Side-chain swaps in a minibinder against a Litoribacter tetratricopeptide repeat protein

A tryptophan was the most distinctive residue of the site, sitting near the end of a long helix that mixed nonpolar and charged side chains. The helix and its neighbouring loops belonged to the target, a tetratricopeptide repeat protein from Litoribacter. All structures and binding outcomes here were computed, and none was tested by experiment.

Target sequence: MAFEGEYRKIKAKSEFIRSANEAWSKDFEILQTWRKKGQESEKSQDYLAAIEFYKICIQHGKGSDFLTLANYVHDINRIIILYTKTRQISPLTQLLESLLLDYPKSLHVAEWQIRLKTISKDHPTQM

Starting minibinder, 93 residues: SSKKDEIKDKMISEIADEIAEVLPDIKVLMKRVKLSEKIIKMYEKLKKSLKEFKKRFKNKGKTEKSRAKTPKRFRKLMNMLLRLIDAIEEEMK

Structure prediction before any mutation:
């Protein structure tokens, strides 16, 4: 083919992008599998199990080369809600503090700071 | 950590740049092979989508809603390129 040079260059870049897209999709699919288990546990009112599954989502997202906070902030929010519902104040405080340390430029920082201040006022000895 | 998120954002930007770098090569191929109007329309749509993606990605955080959509928009952009390349391959058979 007279166009083989251009075609091979296009093909090489497409294979790189295809590999990245497939790796990203695989990581996101794994996260969704654990999220579904968390959601199923939550619907069954097994809140401790739900928290553990959502923690797996977060650990997977943090460990991924491709996933960002936007991909697993939903699971963080569910854990915050469930820690509040089950009155697990110490783990909730630790989670909020770690989020502020790990994601200081996140758009969610203001919300996390407000929640932490509210906990401080309501539960000063647990800080 | 926030440093790991910065590395991930840099990777997204680098892949978007790779897509941008291949567009001139696709344009040359489209003209030399005289590929169909379907391929030309897919190319123009991808070019427009890439321009919009880079603008939104550079401006980061104008809205919370816009930032949250970056992973989906990025995946859509990659899929548009791959579909275009697959369509070109089919026409060149």
């Amino acid at each position: 083919m007279a166009f083989e040079g251009e075609y091979r260059k296009i093909k090489a870049k497409s294979e790189f992008i295809r590999s990245a897209n497939e790796a990203w999709s695989k990581d996101f699919e794994i996260l969704q599998t654990w999220r579904k288990k968390g959601q199923e546990s939550e619907k069954s009112q097994d809140y401790l199990a739900a928290i553990e599954f959502y923690k797996i989502c977060i650990q997977h997202g943090k460990g991924s080369d491709f996933l960002t906070l936007a991909n697993y902030v939903h699971d963080i929010n569910r854990i915050i809600i469930l820690y509040t519902k089950t009155r697990q104040i110490s783990p909730l405080t630790q989670l909020l503090e770690s989020l502020l340390l790990d994601y200081p430029k996140s758009l969610h920082v203001a919300e996390w700071q407000i929640r932490l201040k509210t906990i401080s006022k309501d539960h000063p000895t647990q800080m | 950590s926030s440093k790991k998120d910065e590395i991930k954002d840099k990777m997204i930007s680098e892949i978007a740049d790779e897509i941008a770098e291949v567009l001139p090569d696709i344009k040359v191929l489209m003209k030399r092979v005289k590929l169909s109007e379907k391929i030309i329309k897919m190319y123009e749509k991808l070019k427009k989508s890439l321009k919009e993606f880079k603008k939104r990605f550079k401006n980061k955080g104008k809205t919370e809603k816009s930032r949250a959509k970056t992973p989906k928009r990025f995946r859509k952009l990659m899929n548009m390129l791959l579909r275009l390349i697959d369509a070109i391959e089919e026409e060149m058979k």

The binder met the target mainly through its first and third helices. A script chose the swaps and applied them to the best design so far, called the parent.

The first design carried Asp25→Ile/Pro71→Trp. Asp25, in the binder's first helix, had rested against target Lys9 and Ile10, and Pro71, in the third, against target Trp24 and Ala70. Predicted binding was essentially unchanged, so the parent stayed. Ile25 added a contact with target Glu6, while Trp71 touched only Trp24. The extra nonpolar bulk apparently brought no net benefit.

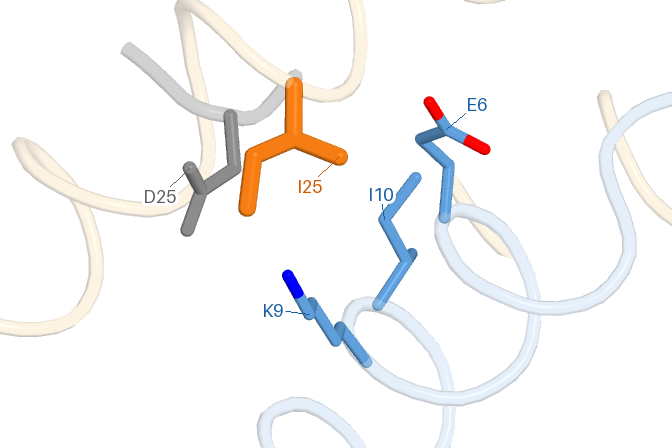
Asp25→Ile beside target Glu6, Lys9 and Ile10, with the old side chain gray, the new one orange and target residues blue. Only one of the repeated predictions is pictured each time, with dashes for its possible hydrogen bonds; the text follows the consensus of the predictions, so the two can differ.

Next came Glu18→Leu/Asp86→Trp. Binder Glu18 had formed a salt bridge with target Lys13 and leaned on Phe16, while binder Asp86 had paired with target Arg18. This design was predicted to bind about as well as the parent and was set aside. Leu18 lay against target Phe16 and Ile17, but Trp86 found no lasting partner. New nonpolar contact may have offset the lost salt bridges, or those bridges may have contributed little.

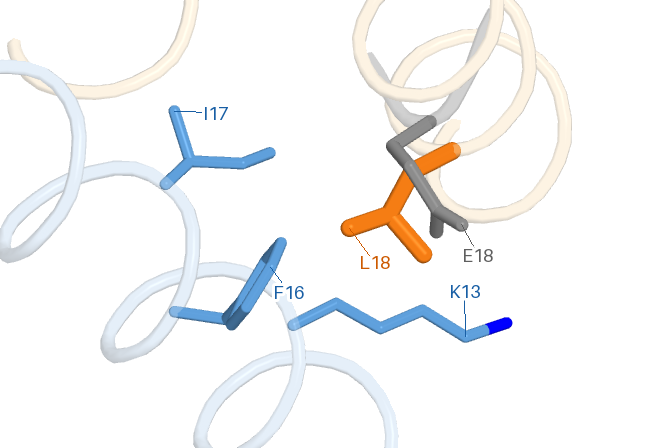
Glu18→Leu with target Lys13, Phe16 and Ile17.

Ser1→Gly/Glu6→Asp altered the binder's amino-terminal end, where Ser1 had grazed target Asp102 and the binder's own Glu6 had no steady partner. The swaps left predicted binding about level and were dropped. Neither new residue engaged the target, which probably explained the indifference.

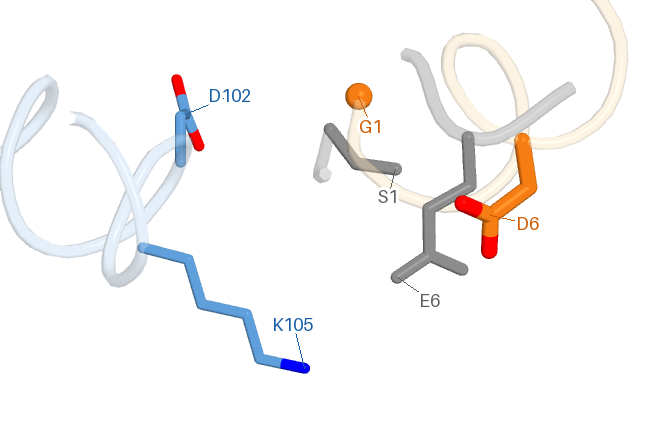
Ser1→Gly/Glu6→Asp with target Asp102 and Lys105.

Met92→Leu replaced a third-helix residue that had lain against target Tyr7. No appreciable change in binding was predicted, and the parent was retained. Leucine met the same ring, suggesting that either nonpolar side chain could serve there.

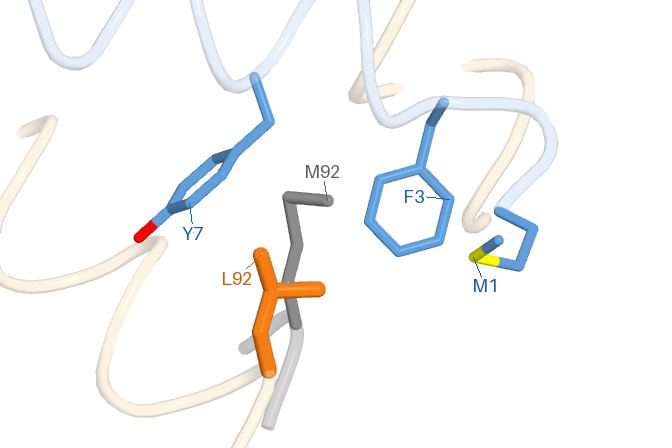
Met92→Leu with target Met1, Phe3 and Tyr7.

Asp25→Glu lengthened the acidic side chain that had touched target Lys9 and Ile10. Predicted binding held steady, and the swap was not kept. Glutamate had the same neighbours and the same charge, so its longer reach seemed to offer nothing new.

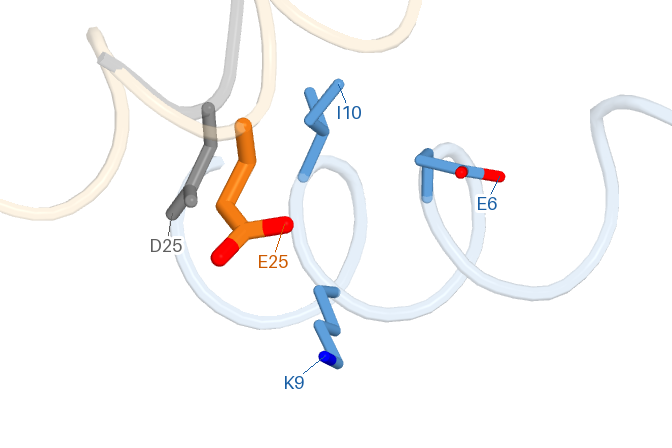
Asp25→Glu with target Glu6, Lys9 and Ile10.

Ser13→Ala changed a first-helix residue with no regular target contact. The design was predicted to bind much like the parent, which remained in place. Alanine also stayed clear of the target. It generally favors a helix more than serine does, but no such advantage showed here.

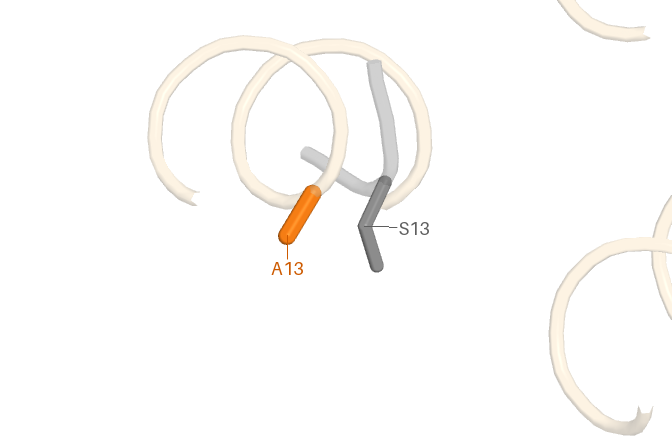
Ser13→Ala, with no target residue near enough to be drawn.

Ser1→Asn returned to the terminal residue that had brushed target Asp102. The predicted effect on binding was negligible, and serine stayed. Asparagine made fuller contact with Asp102, but a contact at a potentially mobile chain end may have been worth little.

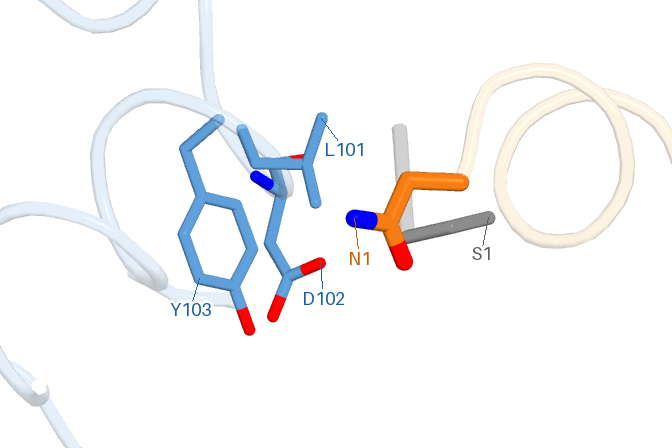
Ser1→Asn with target Leu101, Asp102 and Tyr103.

Lys4→Gln/Leu29→Ala changed both ends of the first helix. Lys4 had hydrogen-bonded to the backbone of target Lys62, and Leu29 had nestled against target Phe3 and Ile10. The pair was predicted to impair binding and was discarded. The binder could no longer be placed reliably on the target, so new contacts could not be read. Alanine plausibly left the nonpolar patch poorly covered, although losing the lysine could also have mattered.

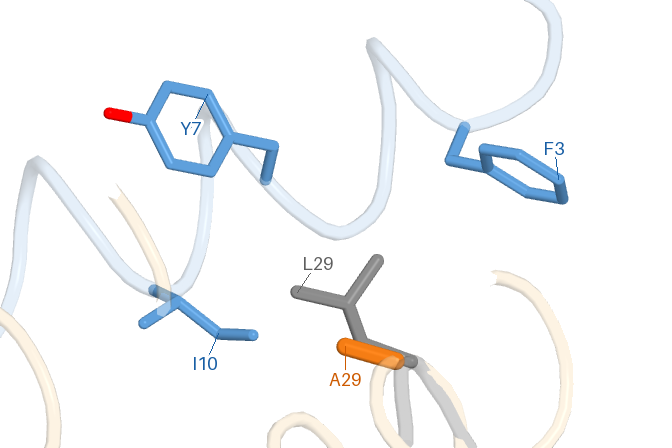
Leu29→Ala, laid onto the parent's pose, with target Phe3, Tyr7 and Ile10.

Leu29→Asp/Arg75→Asp replaced the same leucine along with a third-helix arginine, which had lain along target Trp24 and hydrogen-bonded to Ser25. This design was predicted to bind far more weakly, and the parent stood. Its bound arrangement was again uncertain. Burying a carboxylate against target Phe3 and Ile10 would be costly, and a short aspartate could hardly cover Trp24 as arginine had. Either swap, or both, could have caused the decline.

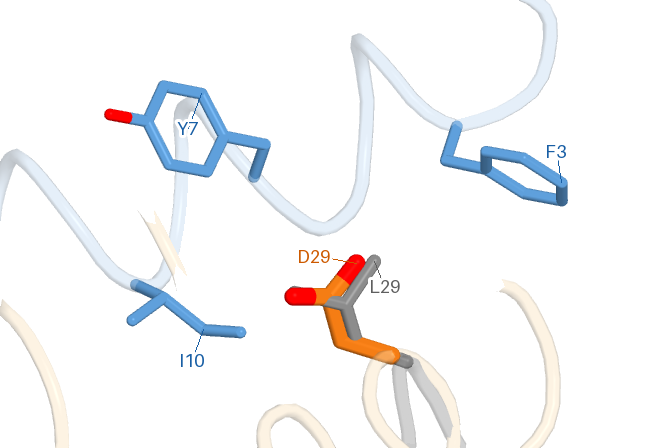
Leu29→Asp, superimposed on the parent's pose, with target Phe3, Tyr7 and Ile10.

Lys8→Phe replaced a first-helix residue facing a target loop, where it had hydrogen-bonded to the backbones of Ser64 and Leu67 and touched Asp65, Leu67 and Thr68. The swap was predicted to improve binding, and this design became the parent. Phe8 settled against target Trp24, Phe66 and Thr68, while binder Lys4 gained hydrogen bonds to the backbones of target Gly61 and Ser64. The ring probably suited its aromatic neighbours, with Lys4 taking over part of the old lysine's polar role. Because the swap came alone, the gain could be assigned to it.

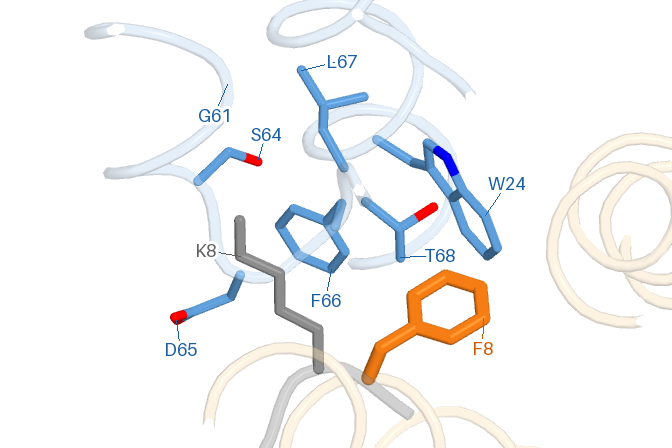
Lys8→Phe with target Trp24 and nearby residues including Ser64, Phe66 and Thr68.

Asp25→Leu/Met78→Gln followed. Asp25 had still touched target Lys9 and Ile10, and Met78, in the third helix, had sat among target Ile17, Asn21 and Trp24. Weaker binding was predicted, so neither swap was kept. Leu25 retained the same partners. Gln78 hydrogen-bonded to the backbone of Ile17 but lost Trp24, and binder Leu29 and Leu82 lost target Ile10 and Ile17, respectively. Since position 25 had tolerated isoleucine and glutamate, the polar amide at 78 was the likelier cause, though it was never tested alone.

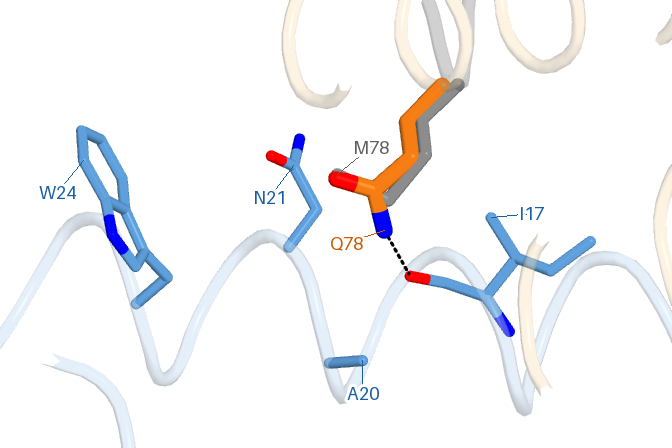
Met78→Gln with target Ile17, Ala20, Asn21 and Trp24.

Glu18→Ala/Arg32→Lys involved salt-bridging residues of the first helix. Glu18 had paired with target Lys13 and touched Phe16, and Arg32 had paired with target Glu6. The design was predicted to bind more tightly, and both swaps were carried forward. Ala18 touched target Ile17, while Lys32 preserved the bridge to Glu6 and also rested on target Phe3. A small nonpolar residue may have fitted well at 18, or lysine may have sat better at 32, but their contributions could not be separated.

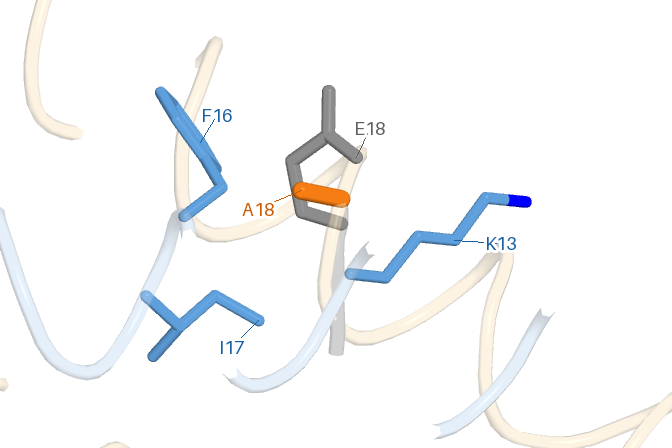
Glu18→Ala with target Lys13, Phe16 and Ile17.

In Phe8→Tyr/Ala18→Leu, the outgoing phenylalanine had contacted target Trp24, Phe66 and Thr68, and the alanine target Ile17. Predicted binding scarcely moved, leaving the parent in place. Tyr8 met target Phe66, Leu67 and Thr68 but lost Trp24, whereas Leu18 spread across target Lys13, Phe16 and Ile17. Gains and losses may have cancelled, or both positions may simply have had room for a larger side chain.

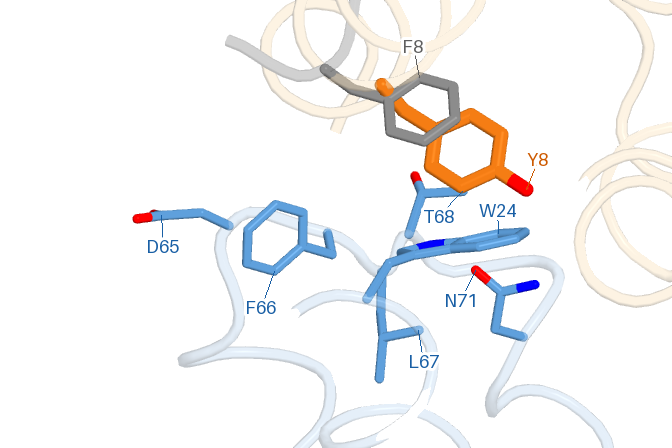
Phe8→Tyr with target residues including Trp24, Phe66, Leu67 and Thr68.

Val28→Lys/Ala68→Ile lay at the margins of the interface, where Val28 had only skimmed target Glu6 and Ala68 target Ala70. Together the swaps were predicted to improve binding, giving a new parent. Lys28 still only grazed Glu6, and Ile68 lightly brushed target Ala70 and Leu107. Elsewhere, binder Arg75 gained a hydrogen bond to target Asn21, and binder Met78 reached target Ala20. Attraction between Lys28 and Glu6 was conceivable, but the direct contacts did not explain the gain.

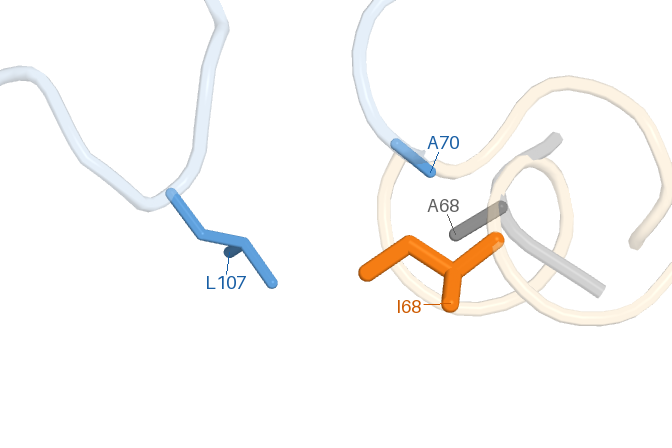
Ala68→Ile with target Ala70 and Leu107.

Glu14→Lys reversed the charge of a first-helix residue that had made glancing contact with target Phe16. Tighter binding was predicted, and the swap joined the parent. Lys14 lay against Phe16, while binder Met11 and Ile15 picked up target Asp65 and Ala20, respectively, though some other contacts lapsed. Lysine can offer an aromatic ring both a hydrocarbon stem and a positive charge, and either might have helped.

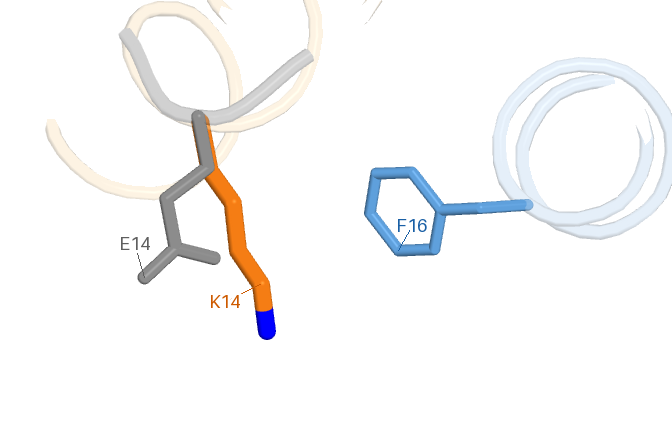
Glu14→Lys with target Phe16.

Thr63→Asn/Lys65→Ile changed a binder loop residue and one early in the third helix, neither of which had held a steady target contact. The design was predicted to bind more weakly and was not adopted. The new residues also stayed off the target, and binder Met11 lost target Asp65. The contacts gave no clear cause, though an effect on the start of the helix was possible.

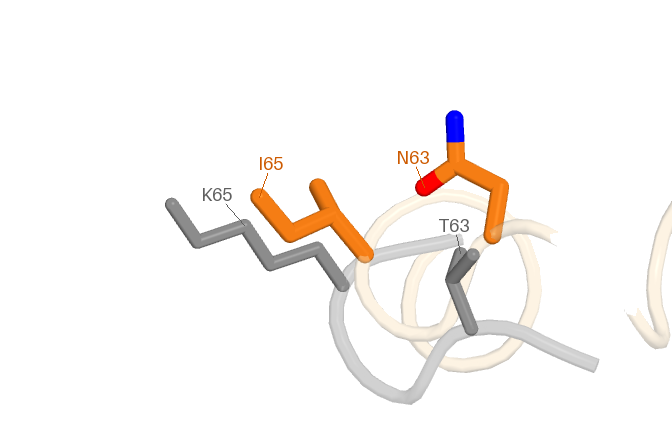
Thr63→Asn/Lys65→Ile, with no target residue close enough to appear.

The best design overall carried Lys8→Phe/Glu14→Lys/Glu18→Ala/Val28→Lys/Arg32→Lys/Ala68→Ile. It was predicted to bind far more tightly than the starting design, and its interface was modelled with confidence.

Final sequence: SSKKDEIFDKMISKIADAIAEVLPDIKKLMKKVKLSEKIIKMYEKLKKSLKEFKKRFKNKGKTEKSRIKTPKRFRKLMNMLLRLIDAIEEEMK

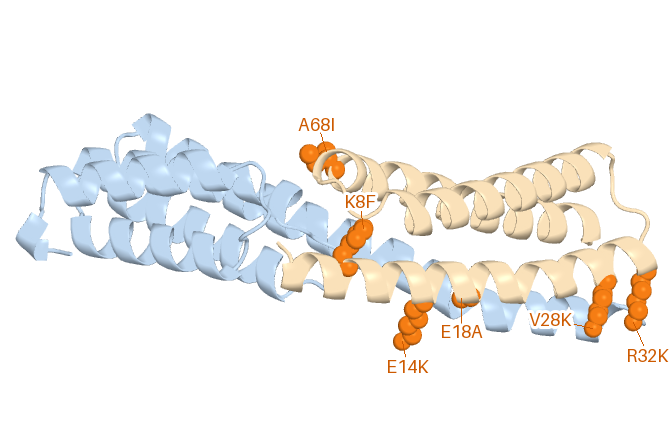
The final complex, with the target pale blue, the binder pale orange and side chains that differ from the start as orange spheres.

The predictions favored a binder that covered the target's nonpolar surface. Around target Trp24 and Phe66, that meant an aromatic ring at binder position 8, supported by Met11, Met78 and the long side chain of Arg75. Near target Phe16 and Ile17, lysine was favored at 14, and alanine or leucine was accepted at 18. Toward target Phe3, Tyr7 and Ile10, the best design kept nonpolar Ile26, Leu29, Ile85 and Met92.

Polar contacts framed this surface. Binder Lys4 held the target loop's backbone, Arg75 and Asn79 hydrogen-bonded to target Asn21, and binder Lys32, Asp86 and Glu89 paired with target Glu6, Arg18 and Lys11, respectively, although none was tested alone. Binder positions 1, 6 and 13 offered little to gain. On the evidence of paired swaps, the predictions disfavored a small or acidic residue at 29, glutamine at 4 or 78, aspartate at 75, and asparagine at 63 combined with isoleucine at 65.